Biochemist: The target is the pilus assembly protein PilZ from Pseudomonadota: MTIENENTSTSAQPDKRSEHRTPMKCKLKVSHPSIGDQIVTTRDISDGGVFLLTENIPMPPVGTVVQGQVQGMGETAPVLKMKIVRMEPAGIGLKFIS

Here is the starting antibody Fv, numbered sequentially along each chain: VH: QVQLQESGPGLVKPSETLSLTCTVSGFSIRHHVWHWVRQAPGKGLEWLGVIDYLGSADYNTPFTSRLTISVDTSKNQFSLKLSSVTAADTAVYYCARLTFGGFDHWGQGTLVTVSS VL: EIVLTQSPDFQSVTPKEKVTITCRASQSVYSYLHWYQQKPDQSPKLLIKHASTLESGIPSRFSGSGSGTDFTLTINSLEAEDAATYYCQQHLFLPLTFGQGTKLEIK

Structure prediction before any mutation:
């Protein structure tokens, strides 16, 4: 399997000062007590955040911390803490906080 | 039926720390996000910050150096501390719950006066 | 930061009249805009969510419309109990912001 080389790695210490967003579509499990486990697709990712396409999945409001885990890696990817900071019709924007 | 109630001293001296607690009853503070909003006399509503039940907070830009919001899930409470207060911090302070549809529950508000 | 500008700041109105209050956002907030009513010495009360959806228990004389940057709150037949200050609030991203308020008084 060929993995796209876009200066963003899974949980390895990325430079969190970058605001540049890279288009990237992968599946991510989002977890929170109010929504359980939900599988969503990323639209883009940066060193400090991610935008998730949530379609018709009701998401908690801005300020909510959720857990995210990239899917399809064969091994258990690290679980990341992310905070919802932006709402759009297509989905939600989150910043990494761990 | 969710109820929020602010408590704390109504008078604070300049340069000291304003401290308030919001007690939530009728609902667990888990699974939602909790906010502080204030209103100076005769003025509009000003958003101060938010905390989730895991203790992760965000603050409005002018307050990032002076404001701390904290949560105690065992007491079903969240709190506000605003340091180095001046007369400009005199206001009614509200705690509120945010849902996807907006601020659906508010405390009754408590007036805090900053005066020598 | 998203600035919300309401108009008018103040309006003196007669019962049974139609009242219109506007809120203009400094950038598109799509439909992530809510309206609140605040009577003297009371906490704000949610009236309308997502620009146009009436909150449960709110009288049908209240309605909201708009999307993007321009929003309107309408009271179709004003009642004396509607004397209050009305605020719009955006829920697009942090920091959350409110309009400066529109105060309605009864003539």
């Amino acid at each position: 399997m060929t993995i796209e080389n876009e200066n963003t790695s899974t949980s390895a210490q990325p430079d969190k000062r970058s605001e540049h967003r890279t288009p990237m579509k992968c599946k991510l499990k989002v977890s929170h007590p109010s929504i359980g486990d939900q599988i969503v697709t990323t639209r883009d990712i940066s060193d400090g955040g991610v935008f998730l396409l949530t379609e018709n999945i009701p998401m908690p409001p801005v300020g909510t911390v959720v857990q995210g885990q990239v899917q399809g890696m064969g091994e258990t990817a690290p679980v990341l803490k992310m905070k919802i900071v932006r709402m759009e019709p297509a989905g939600i924007g989150l910043k990494f906080i761990s | 039926q969710v109820q929020l109630q602010e408590s704390g001293p109504g008078l604070v001296k300049p340069s000291e720390t304003l401290s308030l607690t919001c007690t939530v009853s009728g609902f667990s503070i888990r699974h939602h996000v909790w906010h502080w909003v204030r209103q100076a006399p005769g003025k509009g509503l000003e958003w101060l910050g938010v905390i989730d039940y895991l203790g992760s907070a965000d603050y409005n830009t002018p307050f990032t150096s002076r404001l701390t919001i904290s949560v105690d899930t065992s007491k079903n409470q969240f709190s506000l501390k605003l340091s180095s207060v001046t007369a400009a911090d005199t206001a009614v302070y509200y705690c509120a719950r945010l849902t996807f549809g907006g601020f659906d529950h508010w405390g009754q508000g408590t007036l805090v006066t900053v005066s020598s | 930061e998203i600035v919300l500008t309401q108009s008018p700041d103040f309006q003196s109105v007669t019962p049974k009249e139609k009242v219109t209050i506007t809120c203009r956002a400094s950038q598109s907030v799509y439909s992530y805009l809510h309206w609140y009513q605040q009577k003297p010495d009371q906490s704000p009360k949610l009236l309308i969510k997502h620009a146009s959806t009436l909150e449960s228990g709110i009288p049908s004389r209240f309605s909201g419309s708009g999307s993007g940057t321009d929003f309107t709150l309408t009271i179709n037949s004003l009642e004396a109990e509607d004397a209050a200050t009305y605020y719009c609030q955006q829920h697009l991203f942090l920091p959350l912001t409110f309009g400066q308020g529109t105060k309605l008084e009864i003539k």

Structural biologist: All the structures and binding effects we discuss are computed rather than measured.

Biochemist: What happens with light F93D and L96M together, in CDR-L3?

Structural biologist: The pair is predicted to impair binding. Light 93 trades packing against target R86 for a salt bridge, light 96 still only grazes target V62, and heavy V33 gains contact with target P61. Neither swap can be blamed individually. The starting design remains the template, the best so far, on which each step builds.

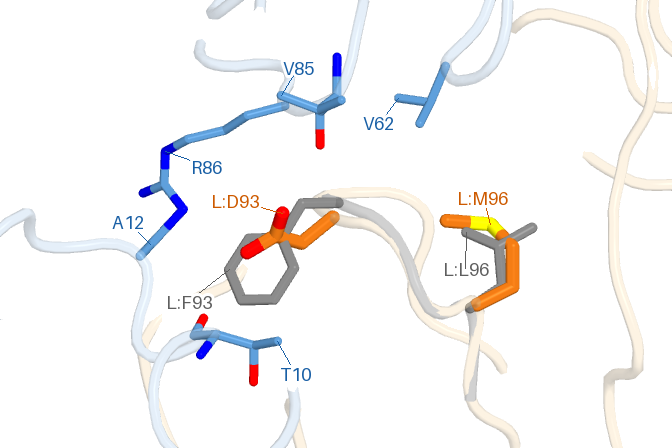
Light F93D and L96M near target V62, V85 and R86, with old side chains gray, new ones orange and target residues blue. These views use one predicted model apiece and draw its polar contacts as dashes; only those that persist from model to model count as bonds in the text.

Biochemist: And heavy S56D in CDR-H2 with light Y32M in CDR-L1?

Structural biologist: The calculation strongly disfavors them. In the template, heavy S56 hydrogen-bonds to target K83, while light Y32 lies against target M87 and E88 and bonds to the latter's backbone. The variant cannot be placed reliably, so its contacts are unknown.

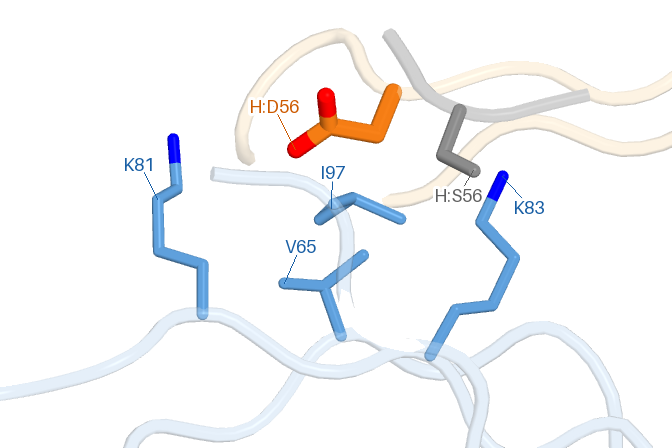
Heavy S56D with target V65, K81, K83 and I97.

Biochemist: What about heavy T99I in CDR-H3?

Structural biologist: Predicted binding is essentially unchanged. Either side chain only brushes target P61, so the extra hydrophobic surface probably has little to cover. The template keeps threonine.

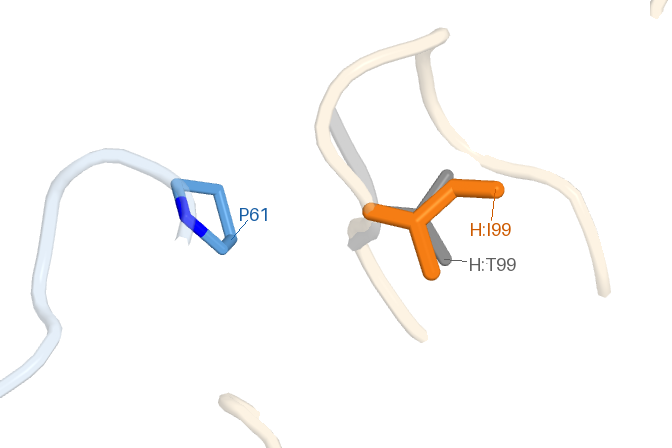
Heavy T99I beside target P61.

Biochemist: How does heavy V33F fare in CDR-H1?

Structural biologist: It is expected to reduce affinity sharply. Valine sits against target G63 and T64, and with phenylalanine no dependable complex emerges. The ring may be too large for such a close approach to the target backbone.

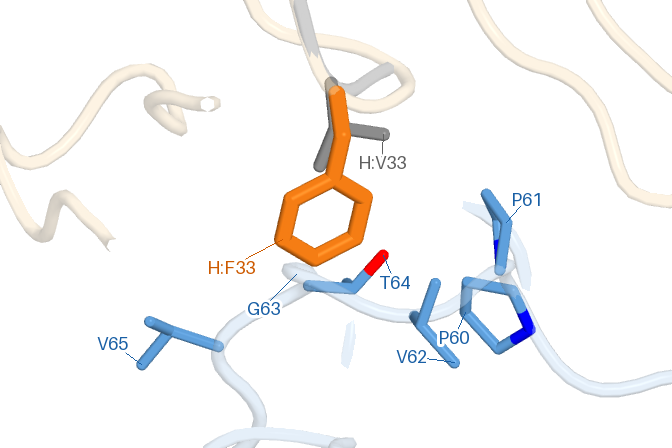
Heavy V33F overlaid on the template's pose, near target P61, V62, G63 and T64.

Biochemist: And light L94V in CDR-L3?

Structural biologist: That swap is disfavored by the calculation. Valine still meets target V62, but the main-chain hydrogen bond to target V85 disappears. Branching closer to the backbone may shift the loop out of register.

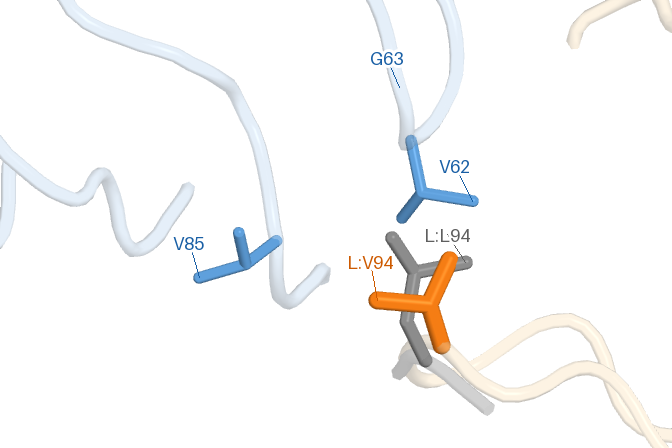
Light L94V with target V62, G63 and V85.

Biochemist: What does heavy S56D do alone?

Structural biologist: It is predicted to impair binding severely. Serine's hydrogen bond to target K83 gives way to an uncertain binding mode. Aspartate near lysine sounds attractive, but it might crowd negative charge beside heavy D52 and D58. This swap could account for the earlier pair's result, leaving light Y32M unresolved.

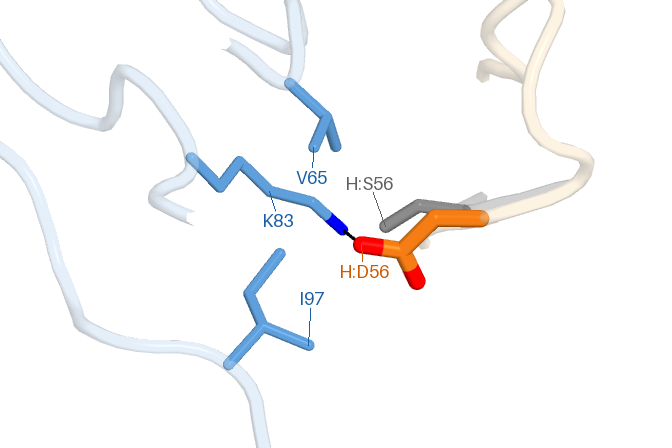
Heavy S56D near target V65, K83 and I97.

Biochemist: Suppose we combine heavy H31Y and light Y30F, each in its chain's first CDR?

Structural biologist: That is expected to reduce affinity greatly. Heavy H31 originally skims target H32 and P33, and light Y30 rests on target P89. Without a trustworthy structure for the variant, I cannot separate the added bulk from the missing hydroxyl.

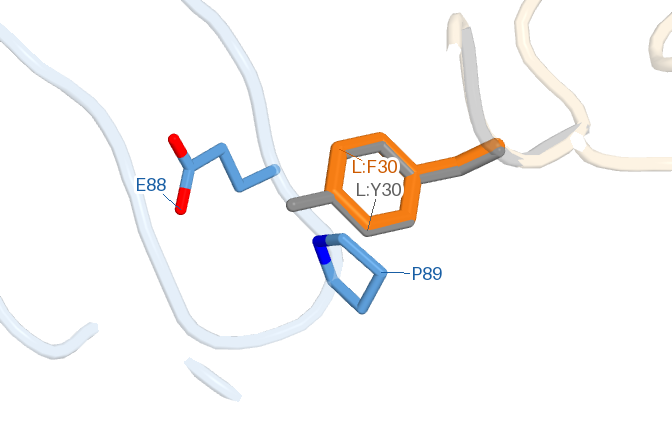
Light Y30F beside target E88 and P89.

Biochemist: What about light F93Y?

Structural biologist: The calculation favors it, and it becomes the template. Both rings lie against target R86, as aromatics often do with arginine. The hydroxyl makes no evident new bond, so the contacts don't explain the gain.

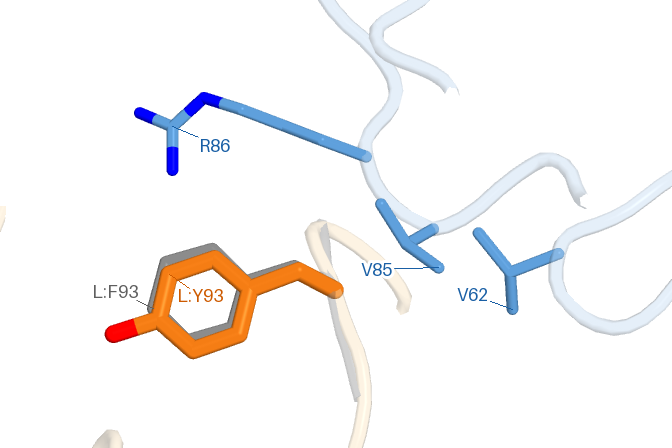
Light F93Y with target V62, V85 and R86.

Biochemist: The next step is heavy G55E, in CDR-H2.

Structural biologist: It is predicted to impair binding. Neither residue holds a lasting contact with PilZ. Heavy Y53 and L54 gain packing on target P33 and V65, respectively, but light L94 loses its backbone bond to target V85. Replacing a flexible glycine may reshape the loop and tilt the antibody.

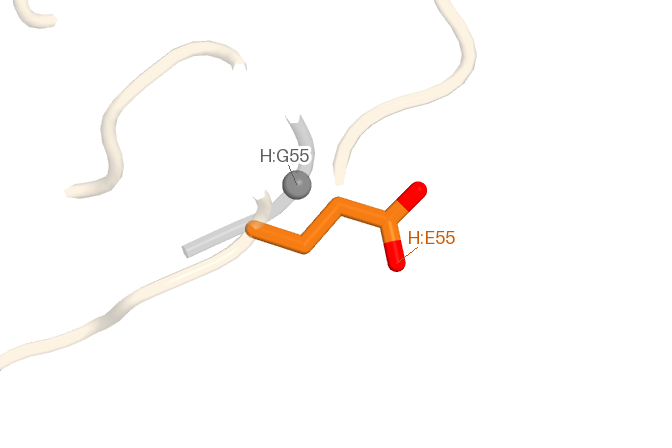
Heavy G55E, with no target residue close enough to draw.

Biochemist: And heavy D52P in the same loop?

Structural biologist: That is heavily disfavored by the calculation. Aspartate nestles against target V65 and hydrogen-bonds to its backbone, whereas the proline variant has no well-defined placement. Proline's side chain cannot make that bond and may also distort the loop.

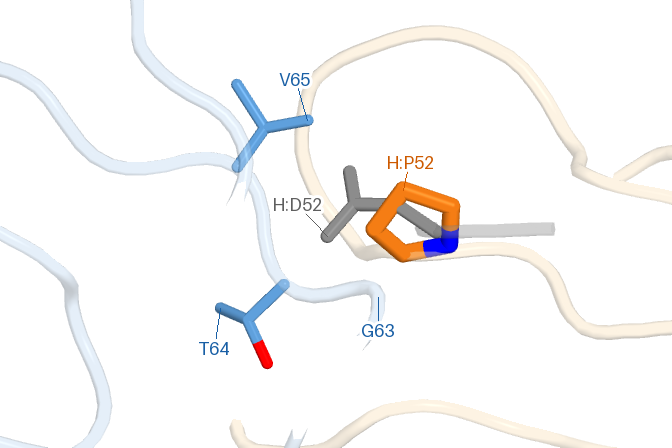
Heavy D52P near target G63, T64 and V65.

Biochemist: How about heavy L98I in CDR-H3?

Structural biologist: Expect it to reduce affinity. Both isomers pack against target P61, but light H91 loses its packing with target V62. Side-chain shape here may help position the neighboring light chain.

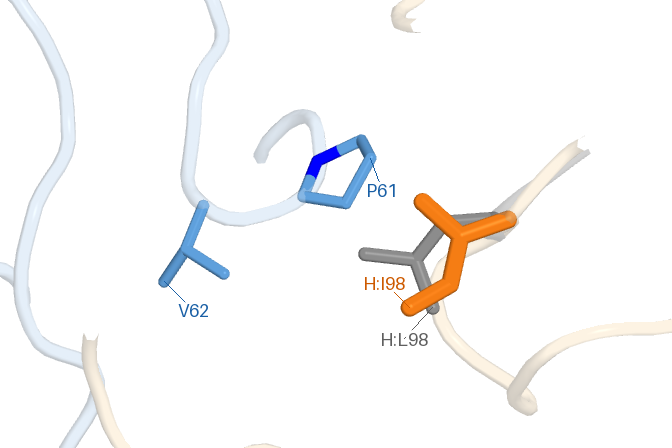
Heavy L98I beside target P61 and V62.

Biochemist: What does heavy D52S give?

Structural biologist: It is predicted to impair binding badly, and no convincing arrangement replaces aspartate's contacts with target V65. Since serine and proline both fare poorly, the carboxylate's reach or charge probably matters, beyond any stiffness proline imposes.

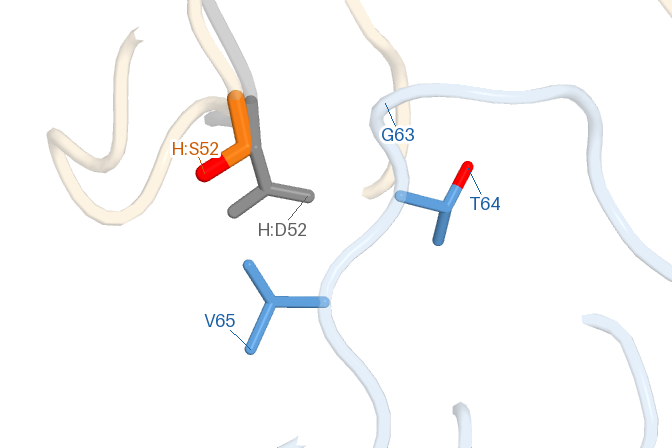
Heavy D52S with target G63, T64 and V65.

Biochemist: And next door, heavy Y53M?

Structural biologist: The calculation disfavors it by a wide margin. Tyrosine only lightly touches target H32 and P33, yet methionine leaves the docking uncertain. Those faint contacts don't explain the loss, though the ring might support the loop's shape.

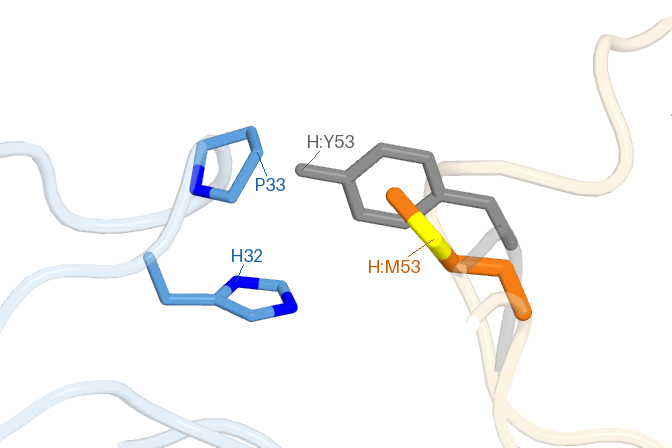
Heavy Y53M near target H32 and P33.

Biochemist: What about heavy A57G, also in CDR-H2?

Structural biologist: This step is expected to reduce affinity. Alanine's backbone hydrogen-bonds to target K83, which glycine hardly reaches, and the bond between light L94 and target V85 also goes. Added flexibility may loosen a well-positioned backbone.

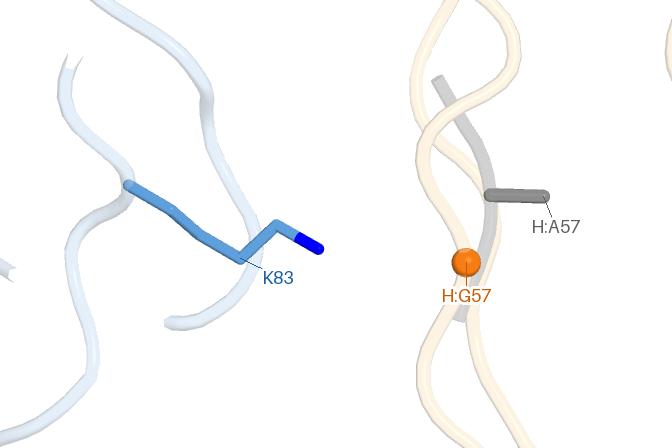
Heavy A57G beside target K83.

Biochemist: How does light Y30A fare?

Structural biologist: It is predicted to impair binding greatly. In this template the tyrosine covers target E88 and P89, and with alanine the complex is poorly defined. A methyl group presumably cannot replace that broad surface.

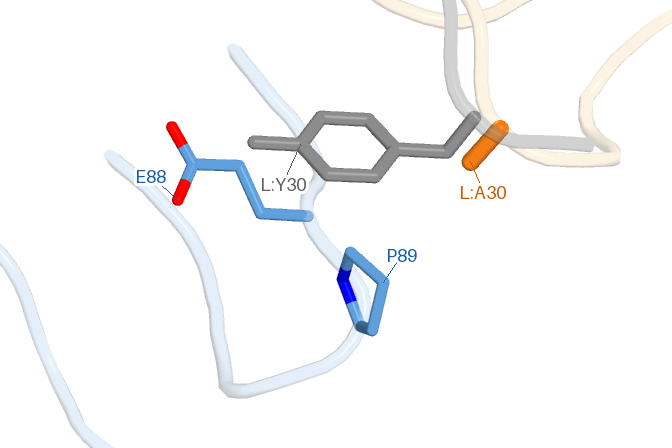
Light Y30A with target E88 and P89.

Biochemist: And light L92S in CDR-L3?

Structural biologist: That swap is expected to enhance affinity, and joins light Y93 in the template. Serine keeps the main-chain bond to target M87 and adds a hydroxyl bond to that residue's backbone. Light H91, L94 and L96 gain packing on target P61, V85 and V62, respectively, suggesting a snugger loop, although heavy D52 loses its bond to target V65.

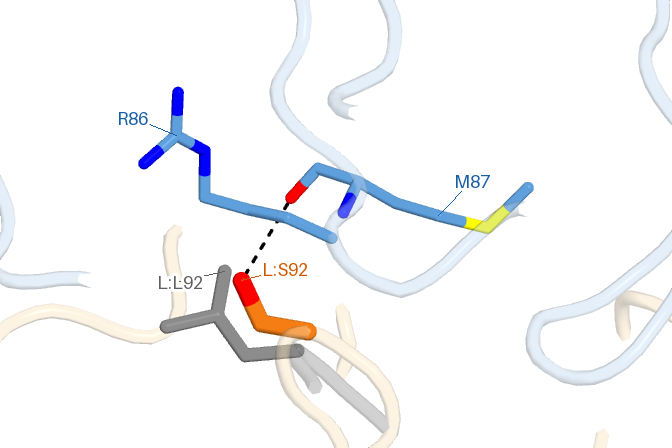
Light L92S near target R86 and M87.

Biochemist: What about heavy F100R in CDR-H3 with light Y93A?

Structural biologist: Together they are predicted to improve binding, and both are kept. Where phenylalanine leans on target M87, arginine lies along target P58 and M59, donating a hydrogen bond to the latter's backbone. Light A93 gives up packing against target R86, merely skimming it and V85, while heavy D52 regains its bond to target V65. Neither swap is isolated, so the credit belongs to the pair.

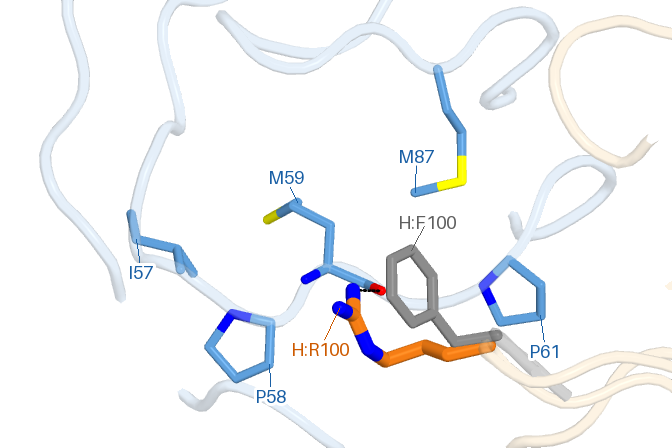
Heavy F100R with target I57, P58, M59, P61 and M87.

Biochemist: Which design ranks highest overall?

Structural biologist: The one differing from the start by heavy F100R, light L92S and light F93A. The calculation strongly favors it over the start, and its interface is confidently predicted: VH: QVQLQESGPGLVKPSETLSLTCTVSGFSIRHHVWHWVRQAPGKGLEWLGVIDYLGSADYNTPFTSRLTISVDTSKNQFSLKLSSVTAADTAVYYCARLTRGGFDHWGQGTLVTVSS VL: EIVLTQSPDFQSVTPKEKVTITCRASQSVYSYLHWYQQKPDQSPKLLIKHASTLESGIPSRFSGSGSGTDFTLTINSLEAEDAATYYCQQHSALPLTFGQGTKLEIK

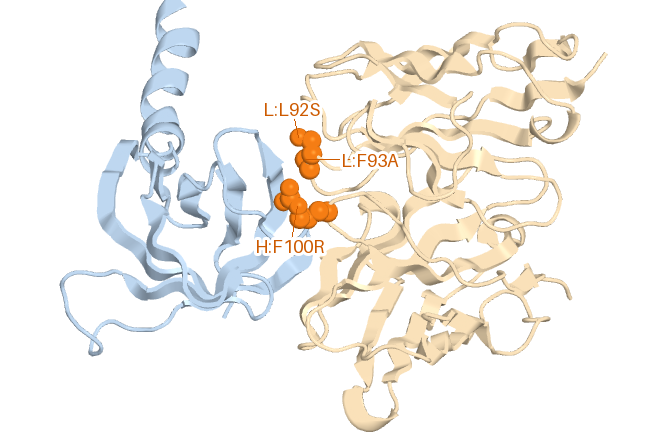
The whole final complex, with the target pale blue, the binder pale orange and side chains that differ from the start as orange spheres.

Biochemist: So what does this target want from a binder?

Structural biologist: The predictions favor hydrogen bonds to its exposed backbone, surrounded by closely fitted packing. On the light chain, that means a small hydroxyl at 92 for target M87, leucine at 94 for target V62 and V85, and tyrosines at 30 and 32 over target M87 to P89.

On the heavy chain, they favor D52 against target V65, and S56 and A57 at target K83. Heavy D58 forms salt bridges with target K83 and K95, though no swap tests it. Compact heavy V33 suits target G63 and T64, and heavy L98 suits target P61. Heavy R100, reaching target M59, is favored in company with light A93, so that light-chain position need not be aromatic.

The predictions argue against a bulky ring at heavy 33, acidic residues at heavy 55 or 56, glycine at heavy 57, and beta-branched replacements at heavy 98 or light 94. They also favor keeping heavy Y53, however slight its contact with the target looks.